# Mutating a minibinder against a UspA family protein

The target is a nucleotide-binding universal stress UspA family protein from Neolewinella.

Target sequence: MNKILVPVDFSTASAAALRFATYLSEATGLQLSVIHVYNSLISSNRPETPEERAAAREALRKELRQFTEAHVFSSSAINTVETILAEGVPPVYIKWRSQDENVAFIIMGGIGTGVGGKLDLFGGIAQQVSDGGGCPVILIPRGFTDELMRKTAKLWRGVAAGM

Starting binder sequence: MSEITIRVTYRRRDGRLTVKVEVEAPDGSEIFPIVILIDSPADDGSVRVISDDNVIIVIIYLPDSDSEPEVTYRFRRR

Backbone model:
Amino acid sequence: MNKILVPVDFSTASAAALRFATYLSEATGLQLSVIHVYNSLISSNRPETPEERAAAREALRKELRQFTEAHVFSSSAINTVETILAEGVPPVYIKWRSQDENVAFIIMGGIGTGVGGKLDLFGGIAQQVSDGGGCPVILIPRGFTDELMRKTAKLWRGVAAGM
Amino acid sequence: MSEITIRVTYRRRDGRLTVKVEVEAPDGSEIFPIVILIDSPADDGSVRVISDDNVIIVIIYLPDSDSEPEVTYRFRRR
């Protein structure tokens, strides 16, 4: 096992996930694998030529590269990062990738609020990936500052030892 | 002294997994960010909690069962 899988959809939640993954990569030495899964059936409302589809895919590849460079702030992590652009159904593809023996765990963001109350895992990609996947799934909260991310990543040896 | 109660419930129904984590600090203490780690499948359902500074890490070991277990964990924050 040598990879941290980080699914991104270019949202602020996935940015937070990728930043925390960077702290964990530094703490563990694991490689980041940043993946974006797009579903072409929902990305188009009119027929496109093969050239237009290729251009749209290349635009996504550039966006993925830019997003990765913006949030993978460690020089060691960015020098080894893998980026993957895939066409498919996001929860299905991500769960399939999680079964790769080289994936140690997945980091996803955007779970509920913890302020004074309840946190619910609700429908969506994170819930589907967490059920019977090939590896552990880490879900990070909203409002997870870089300071807290760094402190949490330092605790990771204790988490790993208890697993 | 703050006592924090963490209740974890999960349900598998019709092939869907639902996980709920409830955190109560009845004395009005600050609510910390919660990182959830889900490890599935596990032999028996269990919850571990690790707390340091202002972070709570909840590790949920999910069994391969279709029951609706509820696990309650209580701890005092340092």

All structures and binding outcomes here are computational estimates, and none has been measured.

## L17->G/K20->L/I31->P

The binder mutant L17->G/K20->L/I31->P is predicted to diminish binding relative to the starting design. Glycine at position 17, in strand 2, preserves backbone hydrogen bonding but removes the leucine side chain that lies against target S130 and D131. Proline at loop position 31 gives up contact with target G114, while position 20 stays peripheral. Lost packing is a plausible cause, and the starting design remains the current lead.

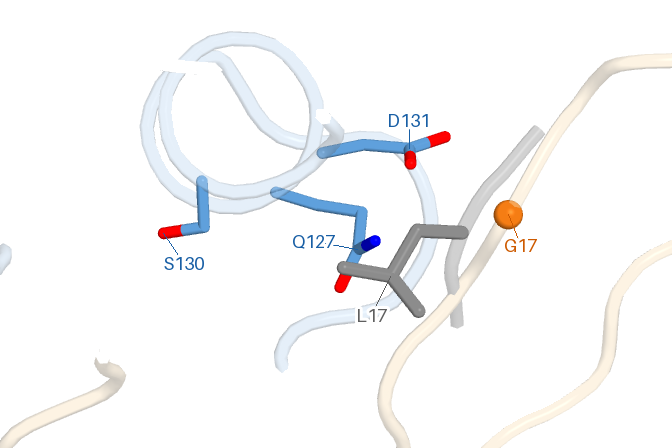
L17->G near target Q127, S130 and D131, with the old side chain gray, the new one orange and target residues blue. These views use one predicted model apiece and draw its polar contacts as dashes; the text follows the consensus of the predictions, so the two can differ.

## R12->W/L17->Q/V55->G/Y61->S

Combining R12->W/L17->Q/V55->G/Y61->S sharply diminishes predicted binding. The mutant cannot be placed reliably on the target, so only the old contacts offer clues. Tryptophan cannot replace the salt bridge from binder R12 to target D131, glutamine makes a packing position polar, and glycine removes the side chain that meets target T152. Any of these could contribute.

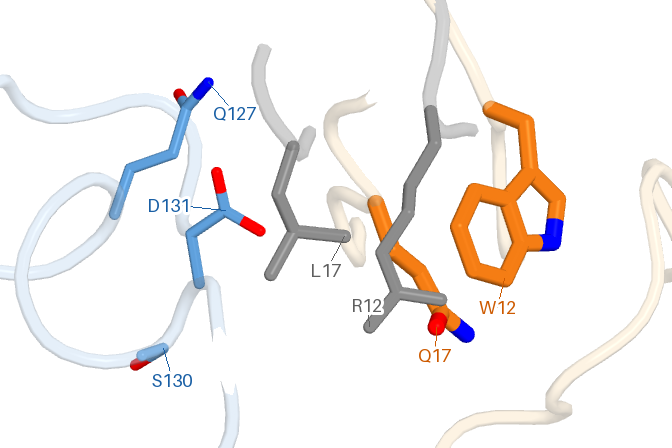
L17->Q and R12->W with target Q127, S130 and D131.

## I38->L

The single mutation I38->L is predicted to boost binding. In strand 3, binder I38 touches target S130 and shares a backbone hydrogen bond with target V137. With leucine, the binder shifts and position 38 rests against target P136 and M163.

The strand appears to slip by one residue. Binder L37 now pairs with target V137, and binder I34 reaches target F144 and T152. Moving the side-chain branch away from the backbone may favor this arrangement, despite the lost hydrogen bond between binder V23 and target G117. This mutant becomes the current lead.

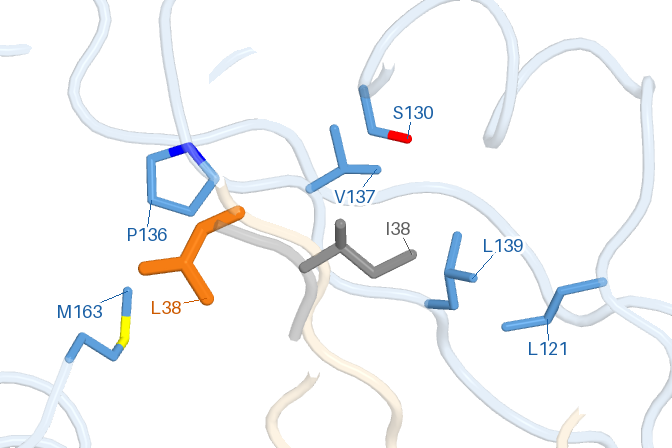
I38->L among target S130, P136, V137 and M163.

## F32->Y/R48->G/L62->V

Predicted binding diminishes with F32->Y/R48->G/L62->V. The loop tyrosine retains contact with target P141 and adds a hydrogen bond to the backbone of target G114. However, binder position 48 loses its hydrogen bond to target G162, and the shorter V62 no longer reaches target S130. These losses, or the flexibility of glycine in strand 4, may outweigh the gain.

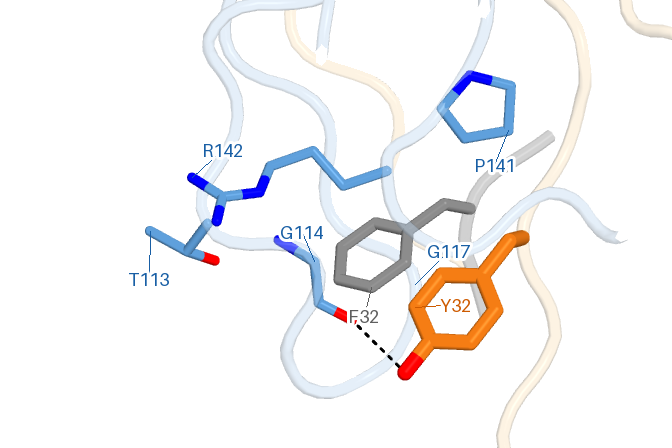
F32->Y beside target G114, G117 and P141.

## T18->P/K20->R/L37->I

T18->P/K20->R/L37->I is expected to diminish binding. Binder P18 meets target F122 and binder R20 forms a salt bridge with target D120, but the binder moves. Position 37 abandons its backbone pairing with target V137 and faces target I138, W156 and M163, much as in the starting design. Binder I34 also leaves target F144 and T152, so the mutant seems to undo the strand's slip.

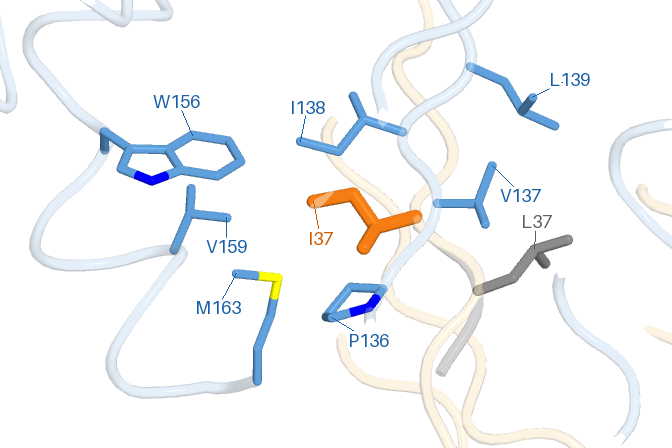
L37->I with target V137, I138, W156 and M163.

## I31->P

On its own, I31->P is predicted to diminish binding greatly. Either loop residue only grazes target G117, so local contacts do not explain the result. The binder shifts, however, separating its F32 from target P141 and its I34 from target F144 and T152. Proline's restricted backbone may change how the loop leads into strand 3.

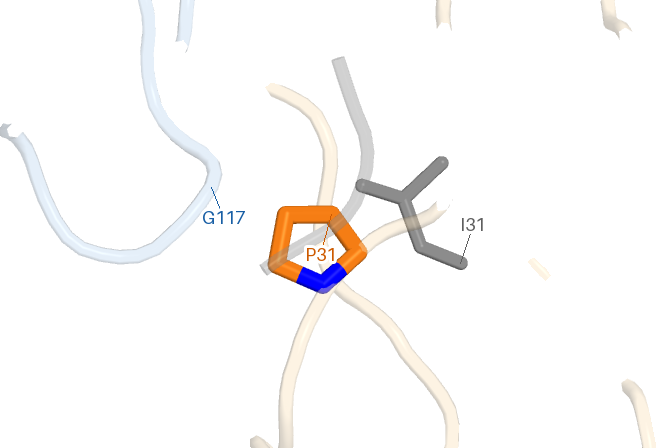
I31->P next to target G117.

## V21->S/I34->T/I50->N

With V21->S/I34->T/I50->N, modelled binding diminishes steeply. Each mutation makes a hydrophobic strand residue polar. Binder S21 loses the backbone hydrogen bond to target L119, binder T34 merely brushes target F144 and T152, and binder N50 lets go of target V159. These largely nonpolar surfaces probably offer little in return for stripping water from polar groups, although the individual costs cannot be separated.

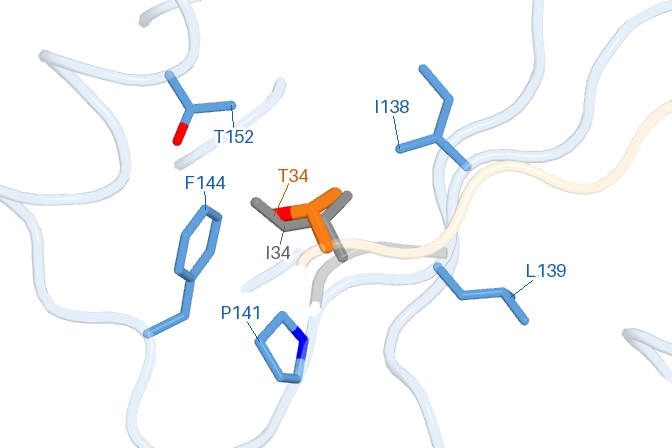
I34->T near target P141, F144 and T152.

## T18->F/E30->D/F32->R/D53->N

T18->F/E30->D/F32->R/D53->N leaves predicted binding about the same. Binder F18 gains packing against target F122, while binder D30 only skims target G117. Binder R32 hydrogen-bonds to the backbone of target R142 but brings like charges together, and binder N53 forfeits the salt bridge with target K151. Gains and losses may cancel, and the current lead is retained.

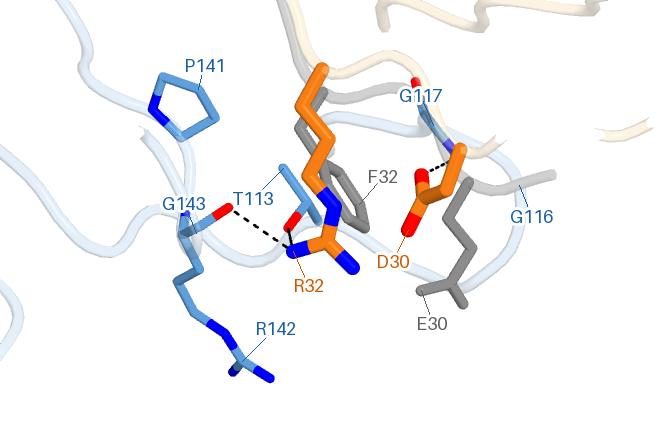
F32->R and E30->D with target G117, P141 and R142.

## K20->R

K20->R alone makes no appreciable difference to predicted binding. The lysine in strand 2 has only glancing contact with target L119 and D120, whereas arginine forms a salt bridge with that aspartate. Competition from water may explain why the new pairing brings so little. The mutation is not adopted here.

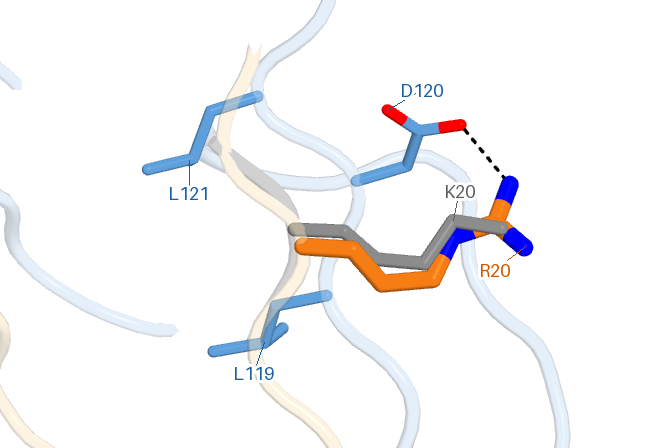
K20->R beside target L119, D120 and L121.

## E22->D/I34->L/I36->T/V55->F

The mutant E22->D/I34->L/I36->T/V55->F is predicted to diminish binding severely. No dependable complex emerges. In the current lead, binder I36 nestles against target I138, W156 and M163, a hydrophobic patch likely to suit threonine poorly. Binder V55 lies against target K151, T152 and L155, where phenylalanine may be too large. Shortening binder E22 and reshaping I34 could also disturb packing.

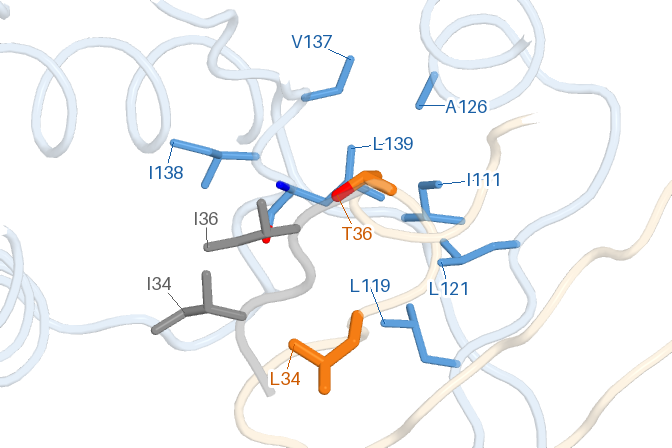
I34->L and I36->T, overlaid on the earlier design's pose, with target L119, L121, I138 and L139.

## T18->P/V19->I/L37->I

Computed binding is greatly diminished by T18->P/V19->I/L37->I. Strand 2 gains contacts, with binder P18 meeting target F122 and binder I19 pairing with target L121. Yet the binder shifts again, its position 37 turning toward target W156 and its I34 leaving target F144 and T152. Both mutants containing T18->P/L37->I show this rearrangement, which implicates the pair without isolating either mutation.

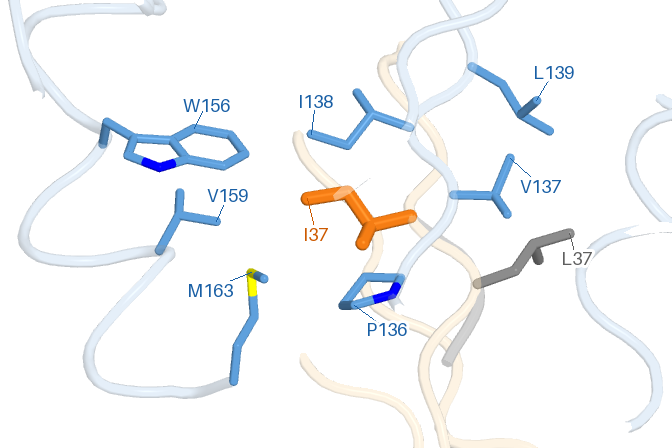
L37->I amid target V137, I138, W156 and M163.

## I31->S/I36->L/V55->F

I31->S/I36->L/V55->F strongly diminishes predicted binding. Its position on the target is too uncertain to assign new contacts. Binder I31 has little direct contact to lose, but I36 and V55 both sit against the target helix bearing L155 and W156. V55->F recurs in mutants that cannot be placed, hinting at crowding, though both also alter position 36.

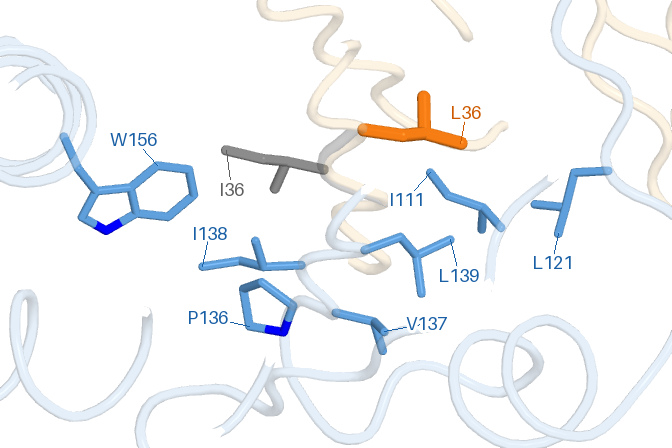
I36->L with target I138, L139 and W156.

## F32->N

Binding is predicted to be essentially unchanged by F32->N. Asparagine leans on target P141 just as phenylalanine does, suggesting that this loop position does not need an aromatic ring. The current lead still carries only I38->L.

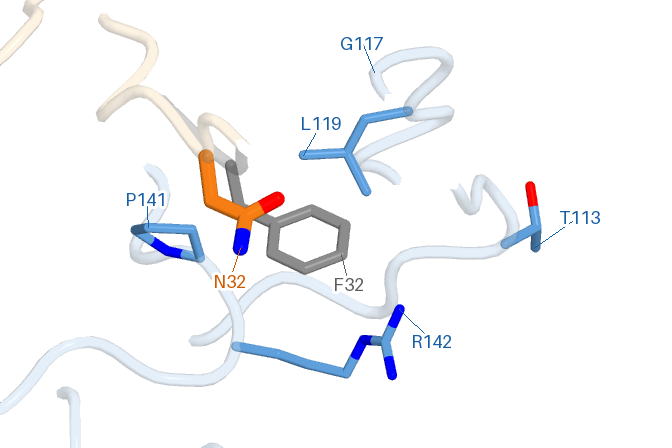
F32->N near target G117, P141 and R142.

## V35->A/L37->F/V55->M

V35->A/L37->F/V55->M is expected to diminish binding by a wide margin. Strand 3 keeps its backbone hydrogen bonds, and binder F37 adds contact with target F122. However, binder A35 loses valine's packing against target L121 and L139, while binder M55 holds target T152 but loses K151 and L155. Backbone pairing apparently cannot compensate for poorer side-chain fit.

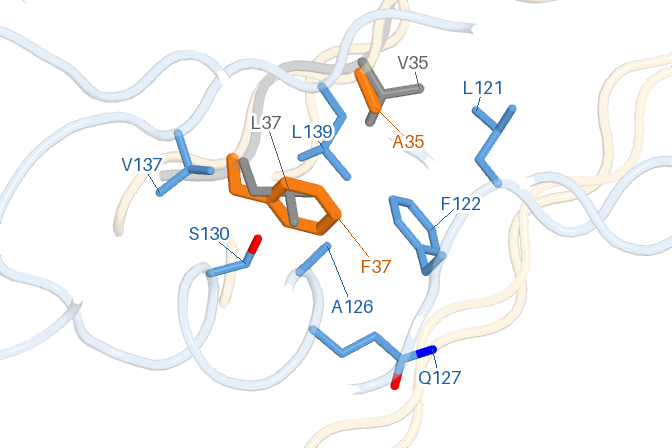
L37->F and V35->A with target L121, F122, S130 and L139.

## T18->R/K20->R/P33->F/L37->F

T18->R/K20->R/P33->F/L37->F is predicted to boost binding. Both arginines form salt bridges with target D120, and binder R18 also lies against target F122. Binder F33 covers target G117, K118 and L119, a stretch the proline hardly reaches. Binder F37 adds contact with target L121 while staying paired with target V137, and binder V23 regains its backbone bond to target G117.

No mutation can take sole credit. K20->R is neutral alone, and L37->F also occurs in the preceding mutant, so T18->R and P33->F are plausible contributors. All four pass into the current lead.

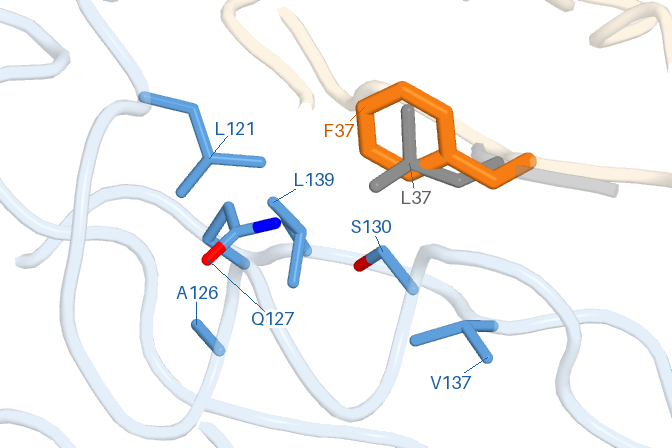
L37->F among target L121, S130, V137 and L139.

## V19->I/F37->I/P41->N

V19->I/F37->I/P41->N boosts predicted binding further and becomes the current lead. Binder I19 keeps its backbone bond to target L121 and adds side-chain packing there. Binder I37 gives up contact with target L121 and L139, and loop position 41 has no lasting target contact before or after. The contacts do not clearly explain the gain.

Unlike in the earlier isoleucine mutants, position 37 stays paired with target V137. Its behavior therefore seems to depend on context, perhaps the presence of binder F33 or the absence of P18.

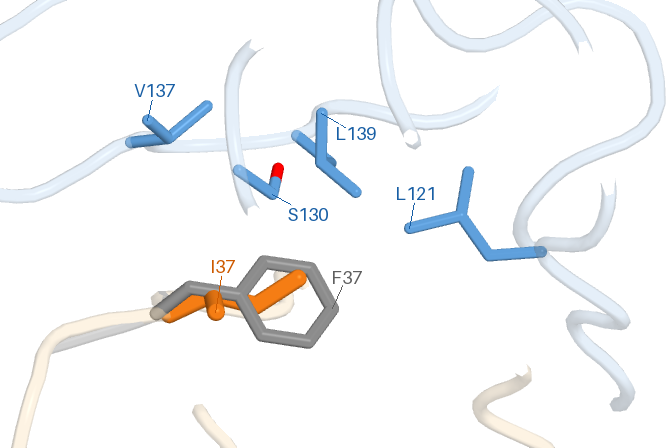
F37->I beside target L121, S130, V137 and L139.

## V23->A

Predicted binding holds steady with V23->A. Both residues in strand 2 make a backbone hydrogen bond to target G117, an interaction that appears not to need valine's bulk. The current lead keeps V23.

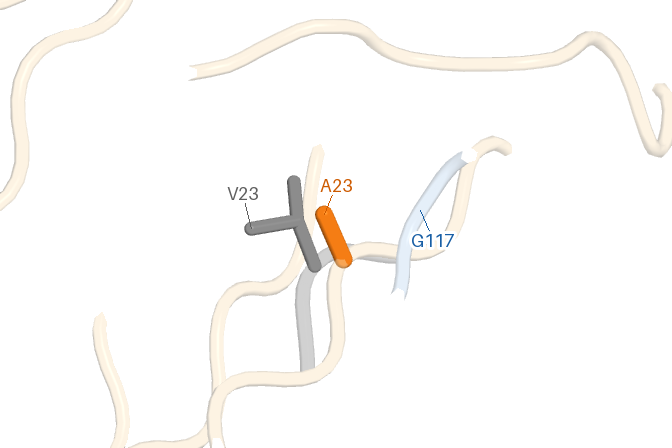
V23->A next to target G117.

## T18->R/V19->I/K20->R/P33->F/L37->I/I38->L/P41->N

The best design overall carries these seven mutations. It is predicted to bind far better than the starting design, and its interface is modelled with confidence.

Final binder sequence: MSEITIRVTYRRRDGRLRIRVEVEAPDGSEIFFIVIILDSNADDGSVRVISDDNVIIVIIYLPDSDSEPEVTYRFRRR

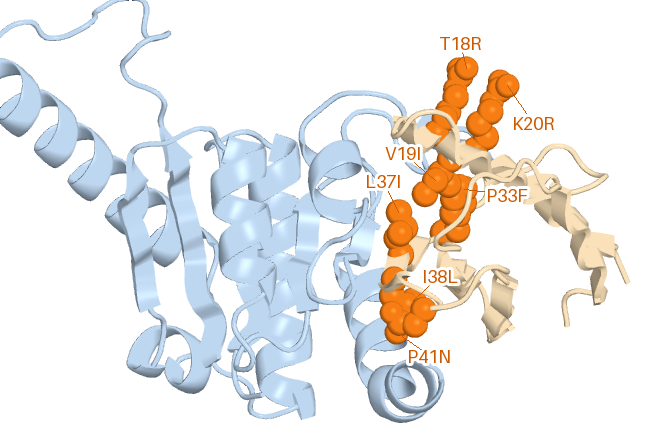
The final complex, with the target pale blue, the binder pale orange and side chains that differ from the start as orange spheres.

## What this target wants from a binder

The predictions favor backbone pairing with the target's strands. Binder positions 19, 21 and 23 pair with target L121, L119 and G117, while binder positions 35 and 37 pair with target L139 and V137. Leucine at binder position 38, the only mutation to boost predicted binding alone, appears to set the latter alignment.

Hydrophobic side chains support this pairing. Binder I34 meets target F144 and T152, binder V35 meets target L139, and binder I36 meets target I138, W156 and M163. Aliphatic residues at binder positions 50, 55 and 57 line the target helix. The favored combination also has isoleucine at 19 and 37 and an aromatic ring at 33. Complementary charges join binder R12 to target D131, binder R18 and R20 to target D120, and binder D53 to target K151, although an added salt bridge need not help.

Binder positions 23 and 32 tolerate some change. The predictions disfavor proline at 31 and, on the less certain evidence of combined mutations, proline at 18, polar residues at 21, 34, 36 and 50, alanine at 35, and glycine or bulky residues at 55. They also weigh against mutations that return strand 3 to its starting alignment, even when those mutations add contacts elsewhere.